Scientist: This site on a DUF2007 domain-containing protein sets greasy helical side chains among charged ones, so a binder must cover hydrocarbon while accommodating acids and bases.

The target is MISKLSREDRIIWIDPREADDLIALLRLVGITCGAPTAGTQPGEVCIPLPDNAGDSELSRAEAILSEFNRMRSTRAMHQAQEN

The starting minibinder, 90 residues long, is GLLEKLAKYLKKEVRKEAKKYSGEEKEYMKQILKYLKEAEKYRSKKAELVILAAIVLFREAFNEAPSKKEALRLLKKIVKIMKDFLKANA

Backbone model:
């Protein structure tokens, strides 16, 4: 599953196995987010972003998600190369 | 692995920027390098996330910050994040 951010709904859709790590990253950089809730499909959860997040904070969250997704891709590539 | 790649990237970027400054920015960047050397020894997912957070904030400090004051605030935040991680894992 590829993680996505909805600016309209102020949520991030993510694999439940990655959710705690992304929440930790967001909080480290100063974005308060809520607990994960069930997504609309099996194998995904929703991370709520602040209700008062403006365009600047949403764009920042998108950039952070992009970096996080790159980190996930790199980990998968290293695993494939090793076996 | 990923930790080594993230640490190498951050070290390179911090050293490059530190050469451009002689004041408070340089001192914070020296602290970041010191803490980064210690943090990568833990070889943990938490260390990876801390280093990734530092990369995000460092890029913001030099690419997005509208002022020297805001850039210094972001550098101070990186130092605090790394210091708190090292204290929690000491």
């Amino acid at each position: 599953m590829i993680s996505k951010l909805s600016r309209e709904d102020r949520i991030i859709w993510i694999d439940p196995r990655e959710a705690d790590d992304l929440i930790a990253l967001l909080r480290l950089v100063g974005i308060t987010c809520g607990a994960p809730t069930a997504g609309t499909q099996p194998g995904e959860v929703c991370i709520p972003l602040p209700d008062n997040a403006g365009d600047s904070e949403l764009s920042r969250a998108e950039a952070i998600l992009s970096e996080f997704n790159r980190m996930r891709s790199t980990r998968a590539m290293h695993q494939a190369q090793e076996n | 692995g990923l930790l080594e790649k993230l640490a190498k990237y951050l070290k390179k970027e911090v050293r490059k920027e530190a050469k451009k400054y002689s004041g408070e920015e340089k001192e914070y960047m020296k602290q970041i390098l010191k803490y980064l050397k210690e943090a990568e020894k833990y070889r943990s997912k938490k260390a990876e996330l801390v280093i990734l957070a530092a990369i995000v904030l460092f890029r913001e400090a030099f690419n997005e910050a509208p002022s020297k004051k805001e850039a210094l605030r972001l550098l101070k935040k990186i130092v605090k994040i790394m210091k708190d991680f090292l204290k929690a894992n000491a």

How do they meet?

Colleague: Every structure and binding outcome here is computed, not measured. On binder helix 3, L52, A53, V56 and L57 cover target L25, L28, V29, I64 and M71. Binder K45, E48, R59 and E60 form salt bridges with target D21, R75, E67 and R60, respectively.

Scientist: Do the binder swaps L49Y and E60R leave predicted affinity intact?

Colleague: No, it drops sharply, and the variant cannot be placed reliably. Binder L49 originally rests against target D21. Reversing binder E60's charge plausibly turns attraction to target R60 into repulsion, though tyrosine's bulk may also matter.

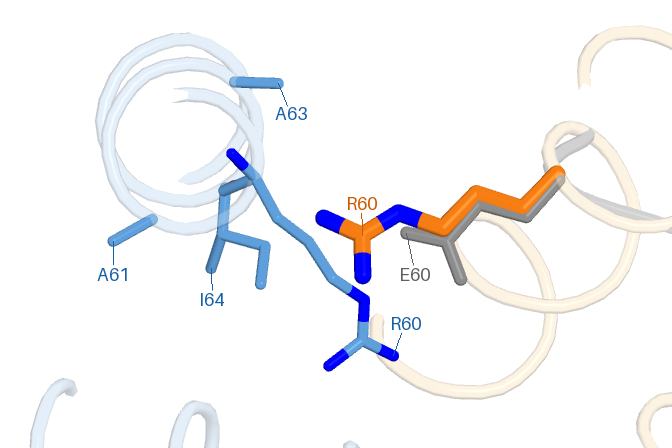
E60R overlaid on the earlier pose near target R60, A63 and I64, with the old side chain gray, the new orange and target residues blue. These views use one predicted model apiece and draw its polar contacts as dashes; the description keeps to bonds found in a majority of the models.

Scientist: Tell me plainly whether L49T with A53N helps or harms predicted binding.

Colleague: It harms it greatly, leaving no convincing docking arrangement. Binder A53 normally meets target L28, where a larger, polar asparagine may fit poorly. Threonine also shortens the side chain facing target D21.

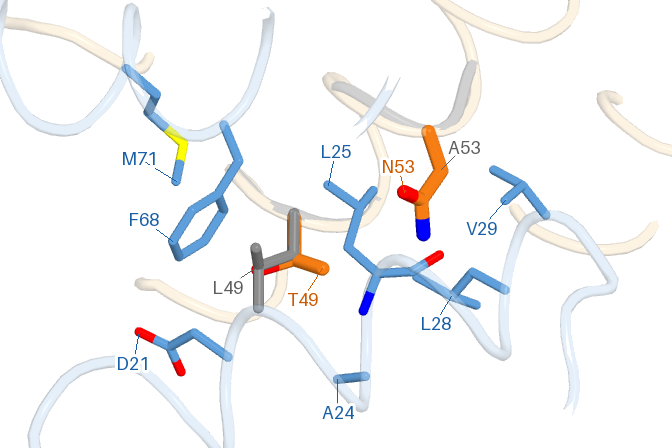
A53N and L49T overlaid on the earlier pose near target D21, L25 and L28.

Scientist: Sort K45Y with A53E: stronger binder, weaker binder, or no change.

Colleague: A much weaker binder is predicted, again without a dependable pose. Tyrosine cannot keep the salt bridge to target D21, and burying glutamate against target L28 is probably costly.

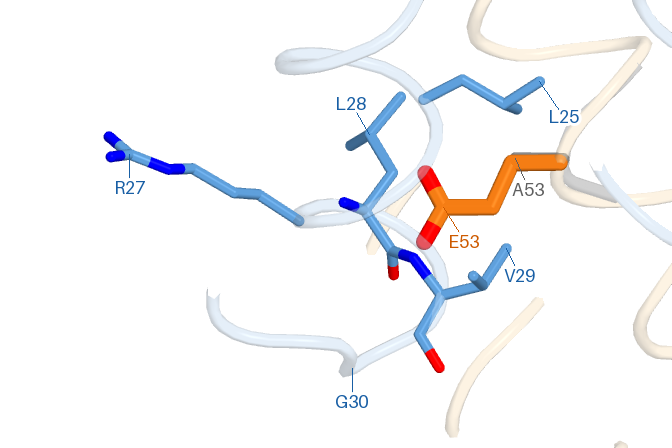
A53E overlaid on the earlier pose near target L25, L28 and V29.

Scientist: Tighter or looser after L2N and I55K?

Colleague: Tighter in the prediction, making this the running best. Binder I55 has no lasting contact, whereas K55 lies against target E67 and pairs with its charge, despite nearby target R70. Binder N2 largely gives up leucine's packing on target M71, T74 and R75. The new bridge may explain the gain, but neither swap is isolated.

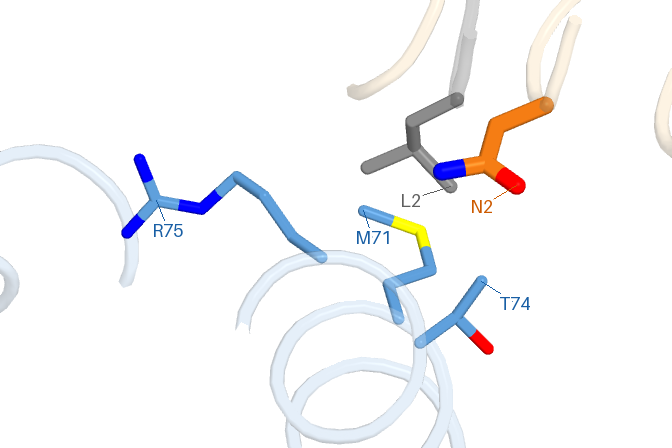
L2N beside target M71, T74 and R75.

Scientist: Does affinity survive V56W with L74Q?

Colleague: No, predicted affinity falls. Tryptophan keeps valine's contacts with target A63 and I64 and adds target V29, but binder K55 and L57 lose some packing, perhaps through crowding. Binder Q74 loses leucine's faint contact with target R60.

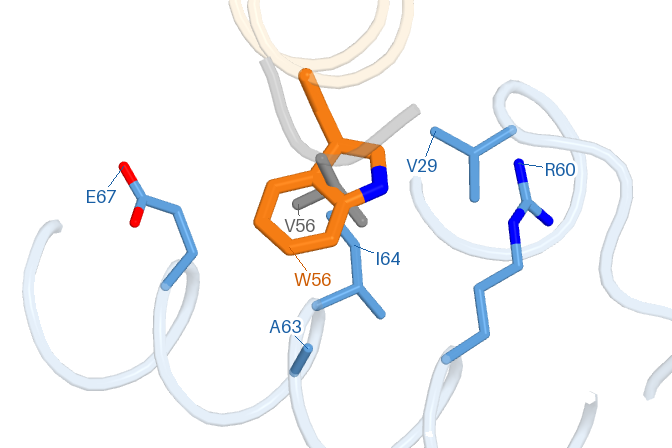
V56W beside target V29, A63 and I64.

Scientist: Do K5R and K77R help or harm?

Colleague: They help predicted binding, and both join the running best. Binder R77 retains lysine's packing against target V29 and adds hydrogen bonds to the backbone of target R27 and L28. Arginine's several donors probably suit the carbonyls at this helix end. Binder position 5 goes from no regular contact to grazing target T74.

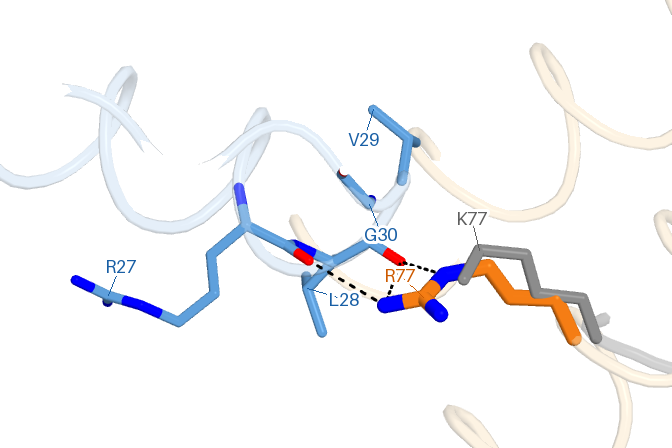
K77R beside target R27, L28, V29 and G30.

Scientist: Stronger, weaker or unchanged with L49F and L57P?

Colleague: Far weaker, as modelled. Binder F49 adds target M71 to leucine's contacts, but binder P57 keeps only target V29, losing target R60. Binder R77's backbone bonds also vanish. Proline may distort helix 3.

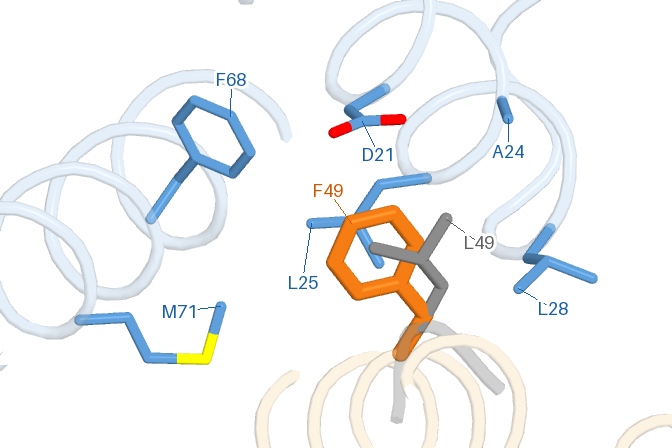
L49F beside target D21, L25 and M71.

Scientist: Is binding tighter or looser with A53K and I81M?

Colleague: Much looser, by prediction. Both original residues touch target L28. Binder K53 now also reaches target L25, binder M81 disengages, and the pose shifts, breaking the bridge to target D21. Lysine may need more room than alanine's spot offers.

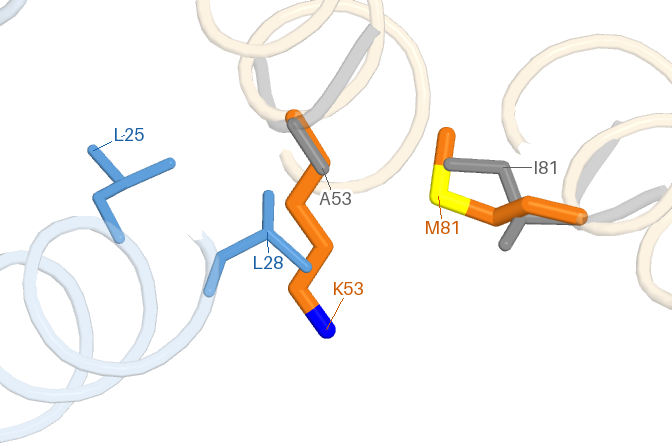
A53K and I81M near target L25 and L28, with the old binder overlaid on the new pose.

Scientist: Do A53P and R77E preserve affinity?

Colleague: No, computed affinity falls steeply. Binder position 53 trades target L28 for target L25, and proline may strain the helix. Binder E77 only brushes the target and cannot donate arginine's hydrogen bonds.

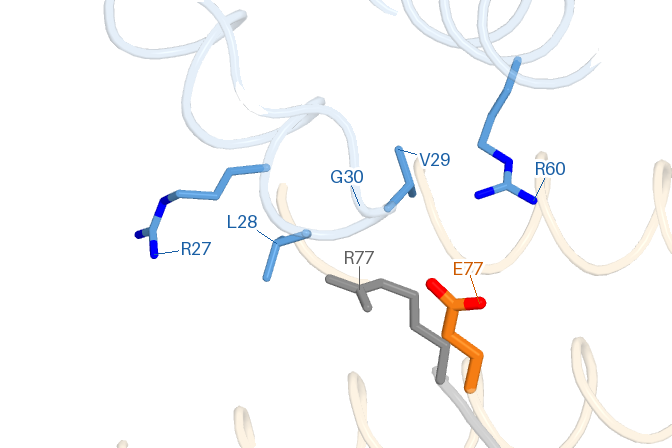
R77E beside target R27, L28, V29 and R60.

Scientist: Plainly, do E40P and P66G help or harm?

Colleague: Neither, really, in the prediction. These binder positions, in helix 2 and a loop, make no sustained target contact before or after. The running best stays.

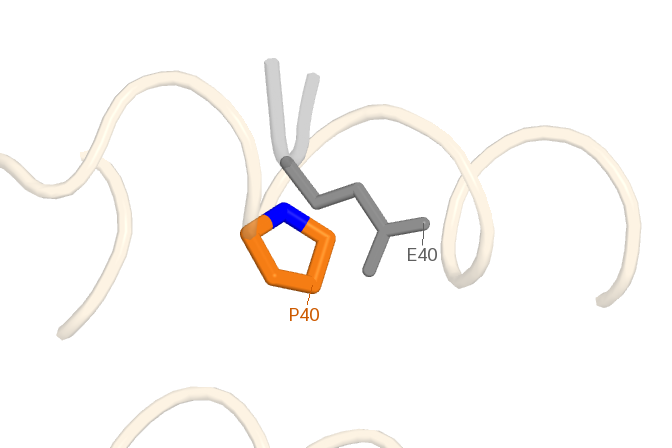
E40P, with no target residue close enough to draw.

Scientist: Where do E48K and V50Q belong: stronger, weaker or unchanged?

Colleague: Much weaker, the prediction says. Binder V50 sits against target L28, which polar glutamine scarcely reaches, suggesting lost hydrophobic cover. Binder position 48 goes from skimming target M71 and R75 to packing against that methionine, and its charge reversal may also contribute.

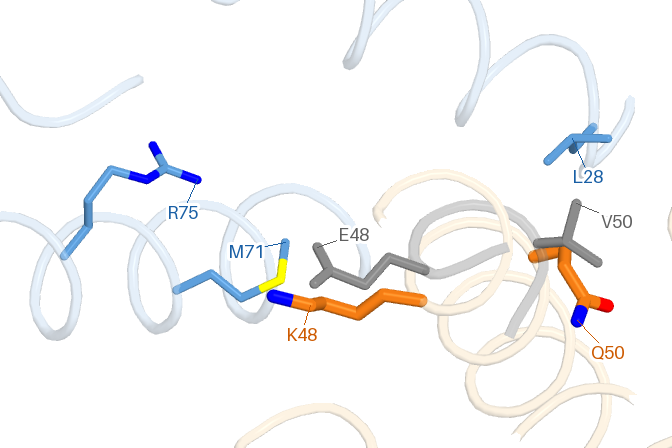
E48K and V50Q beside target L28, M71 and R75.

Scientist: Tighter or looser after E60D and R77F?

Colleague: Looser, as computed. Binder D60 still bridges to target R60. Binder F77 lies against target L28 and V29 without arginine's hydrogen bonds, and binder I81 loses its packing. Hydrophobic contact seems an incomplete substitute.

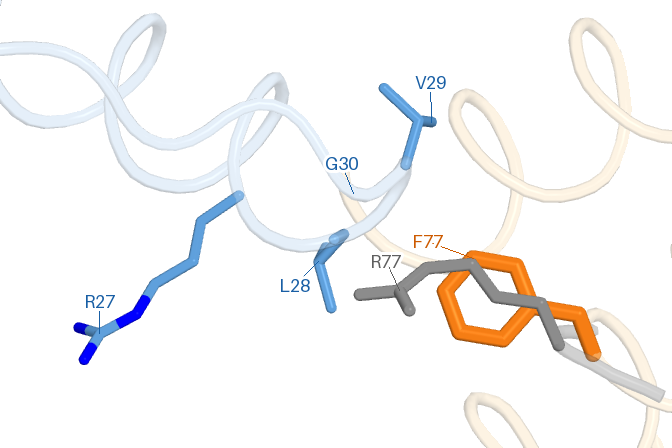
R77F beside target R27, L28 and V29.

Scientist: Is affinity intact after K55V and R77K?

Colleague: No, a large drop is predicted. Binder V55 abandons target E67, while binder K77 keeps target V29 but loses the backbone bonds. Positive charge alone apparently cannot reproduce arginine's contacts.

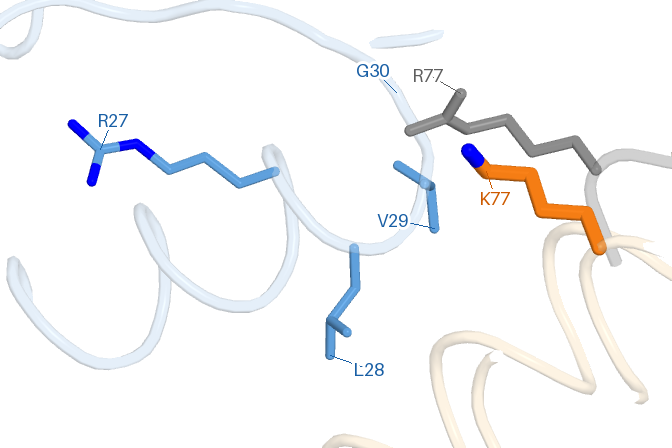
R77K beside target R27, L28 and V29.

Scientist: Does K55V help or harm alongside E60M?

Colleague: The pair badly harms predicted binding. Salt bridges to target E67 and R60 disappear, although methionine rests against that arginine. Charge pairing appears to matter even with binder R77 present.

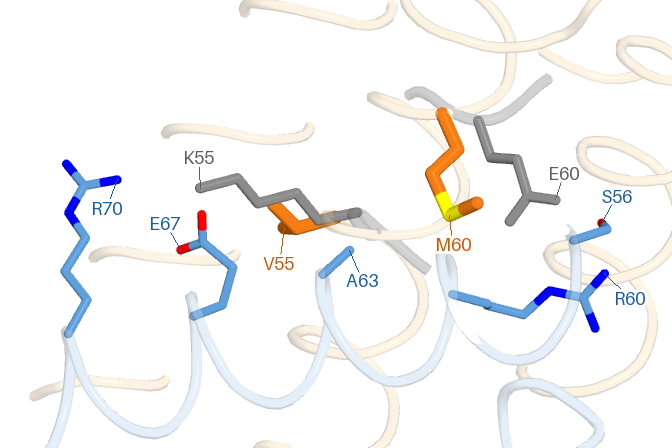
E60M and K55V beside target R60, E67 and R70.

Scientist: Classify L52K with R77M: stronger, weaker or unchanged.

Colleague: Predicted to be far weaker. Binder K52 loses leucine's contact with target E67 and brings charge against target L25 and M71, probably an unfavorable setting. Binder M77 retains target V29 but no backbone bonds.

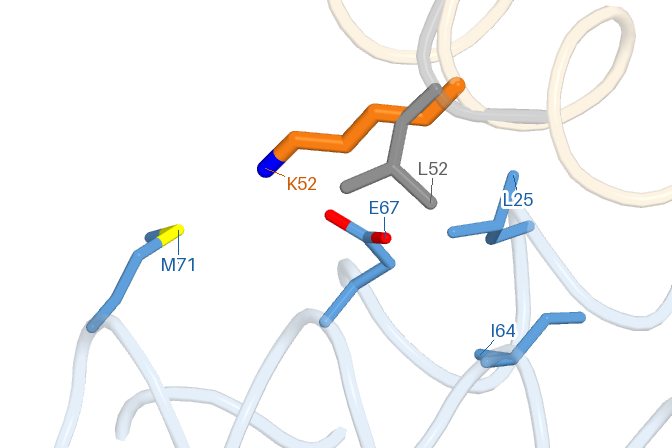
L52K beside target L25, E67 and M71.

Scientist: Do K45E and L52Y tighten or loosen binding?

Colleague: They loosen modelled binding greatly. Binder E45 puts negative charge near target D21, replacing a salt bridge. Binder Y52 keeps target M71 but loses target L25 and E67, suggesting a poorer fit than leucine.

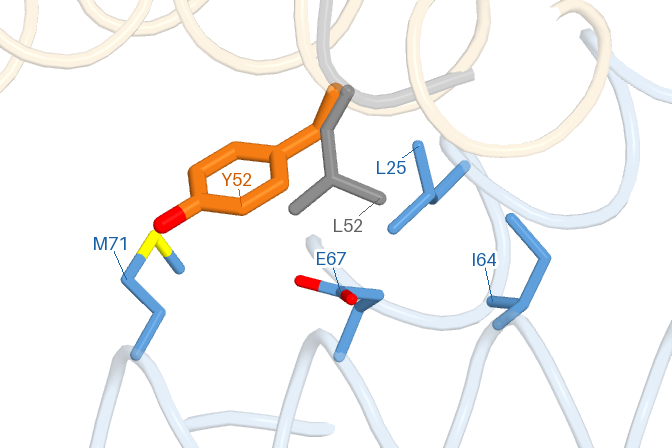
L52Y beside target L25, E67 and M71.

Scientist: Do N2G and R5K leave affinity intact?

Colleague: Yes, expected affinity is about the same, and the running best stays. Only glancing contacts with target M71, T74 and R75 disappear. That suggests K77R supplies the earlier gain shared with K5R.

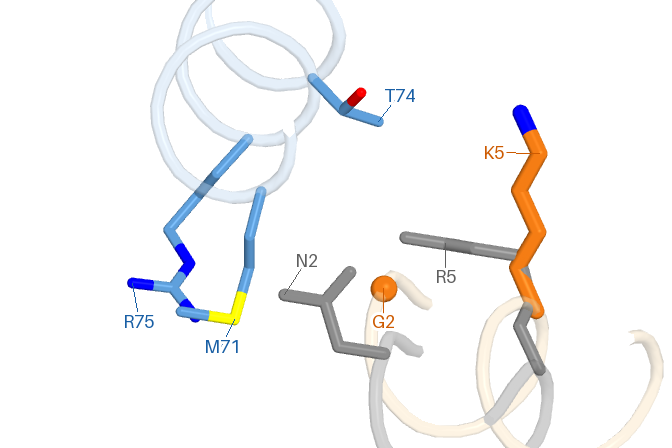
N2G and R5K beside target M71, T74 and R75.

Scientist: Help or harm from R59Q with L74F?

Colleague: Harm, in the prediction. Binder Q59 loses the salt bridge to target E67, the likelier cause, since binder F74 merely grazes target R60, as leucine does. Binder L57 also slips off target R60.

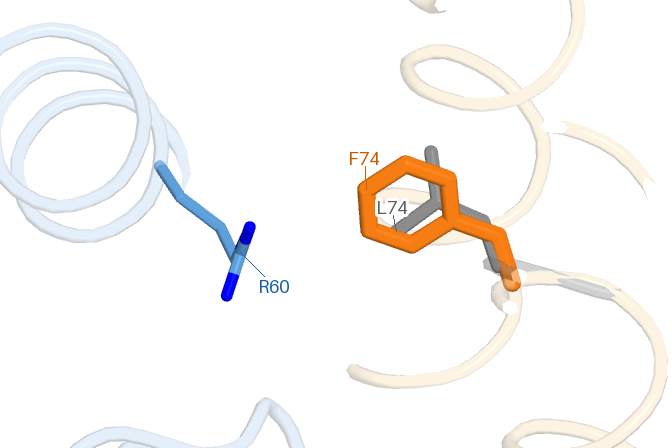
L74F beside target R60.

Scientist: Which design is best overall?

Colleague: The one carrying L2N, K5R, I55K and K77R, predicted to bind far better than the start, with a confidently modelled interface: GNLERLAKYLKKEVRKEAKKYSGEEKEYMKQILKYLKEAEKYRSKKAELVILAAKVLFREAFNEAPSKKEALRLLKRIVKIMKDFLKANA

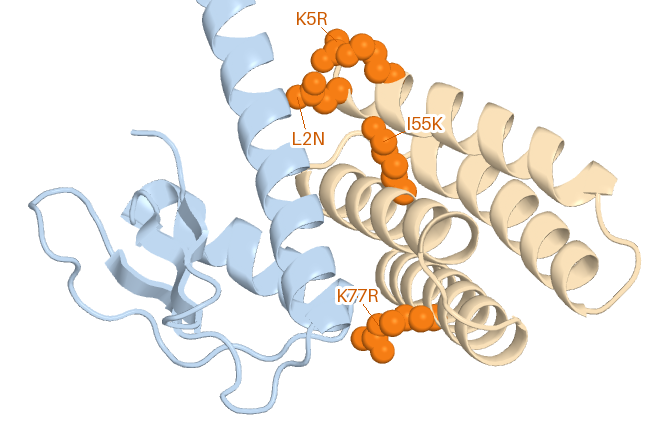
The final complex, with the target pale blue, the binder pale orange and side chains differing from the start as orange spheres.

Scientist: What does this target want from a binder?

Colleague: The predictions favor a compact hydrophobic face: binder L49, V50, L52, A53, V56, L57 and I81 over target L25, L28, V29, A63, I64 and M71. Around it, they favor positive binder K45 opposite target D21, positive binder K55 and R59 opposite target E67, and acidic binder E60 opposite target R60. Arginine at binder position 77 supplies hydrogen bonds to the backbone of target R27 and L28.

Because the swaps come in pairs, individual preferences remain inferences. Still, the predictions argue against enlarging binder A53, putting charge, polar groups or bulky rings in the hydrophobic face, introducing proline into helix 3, and giving up the salt bridges or backbone bonds.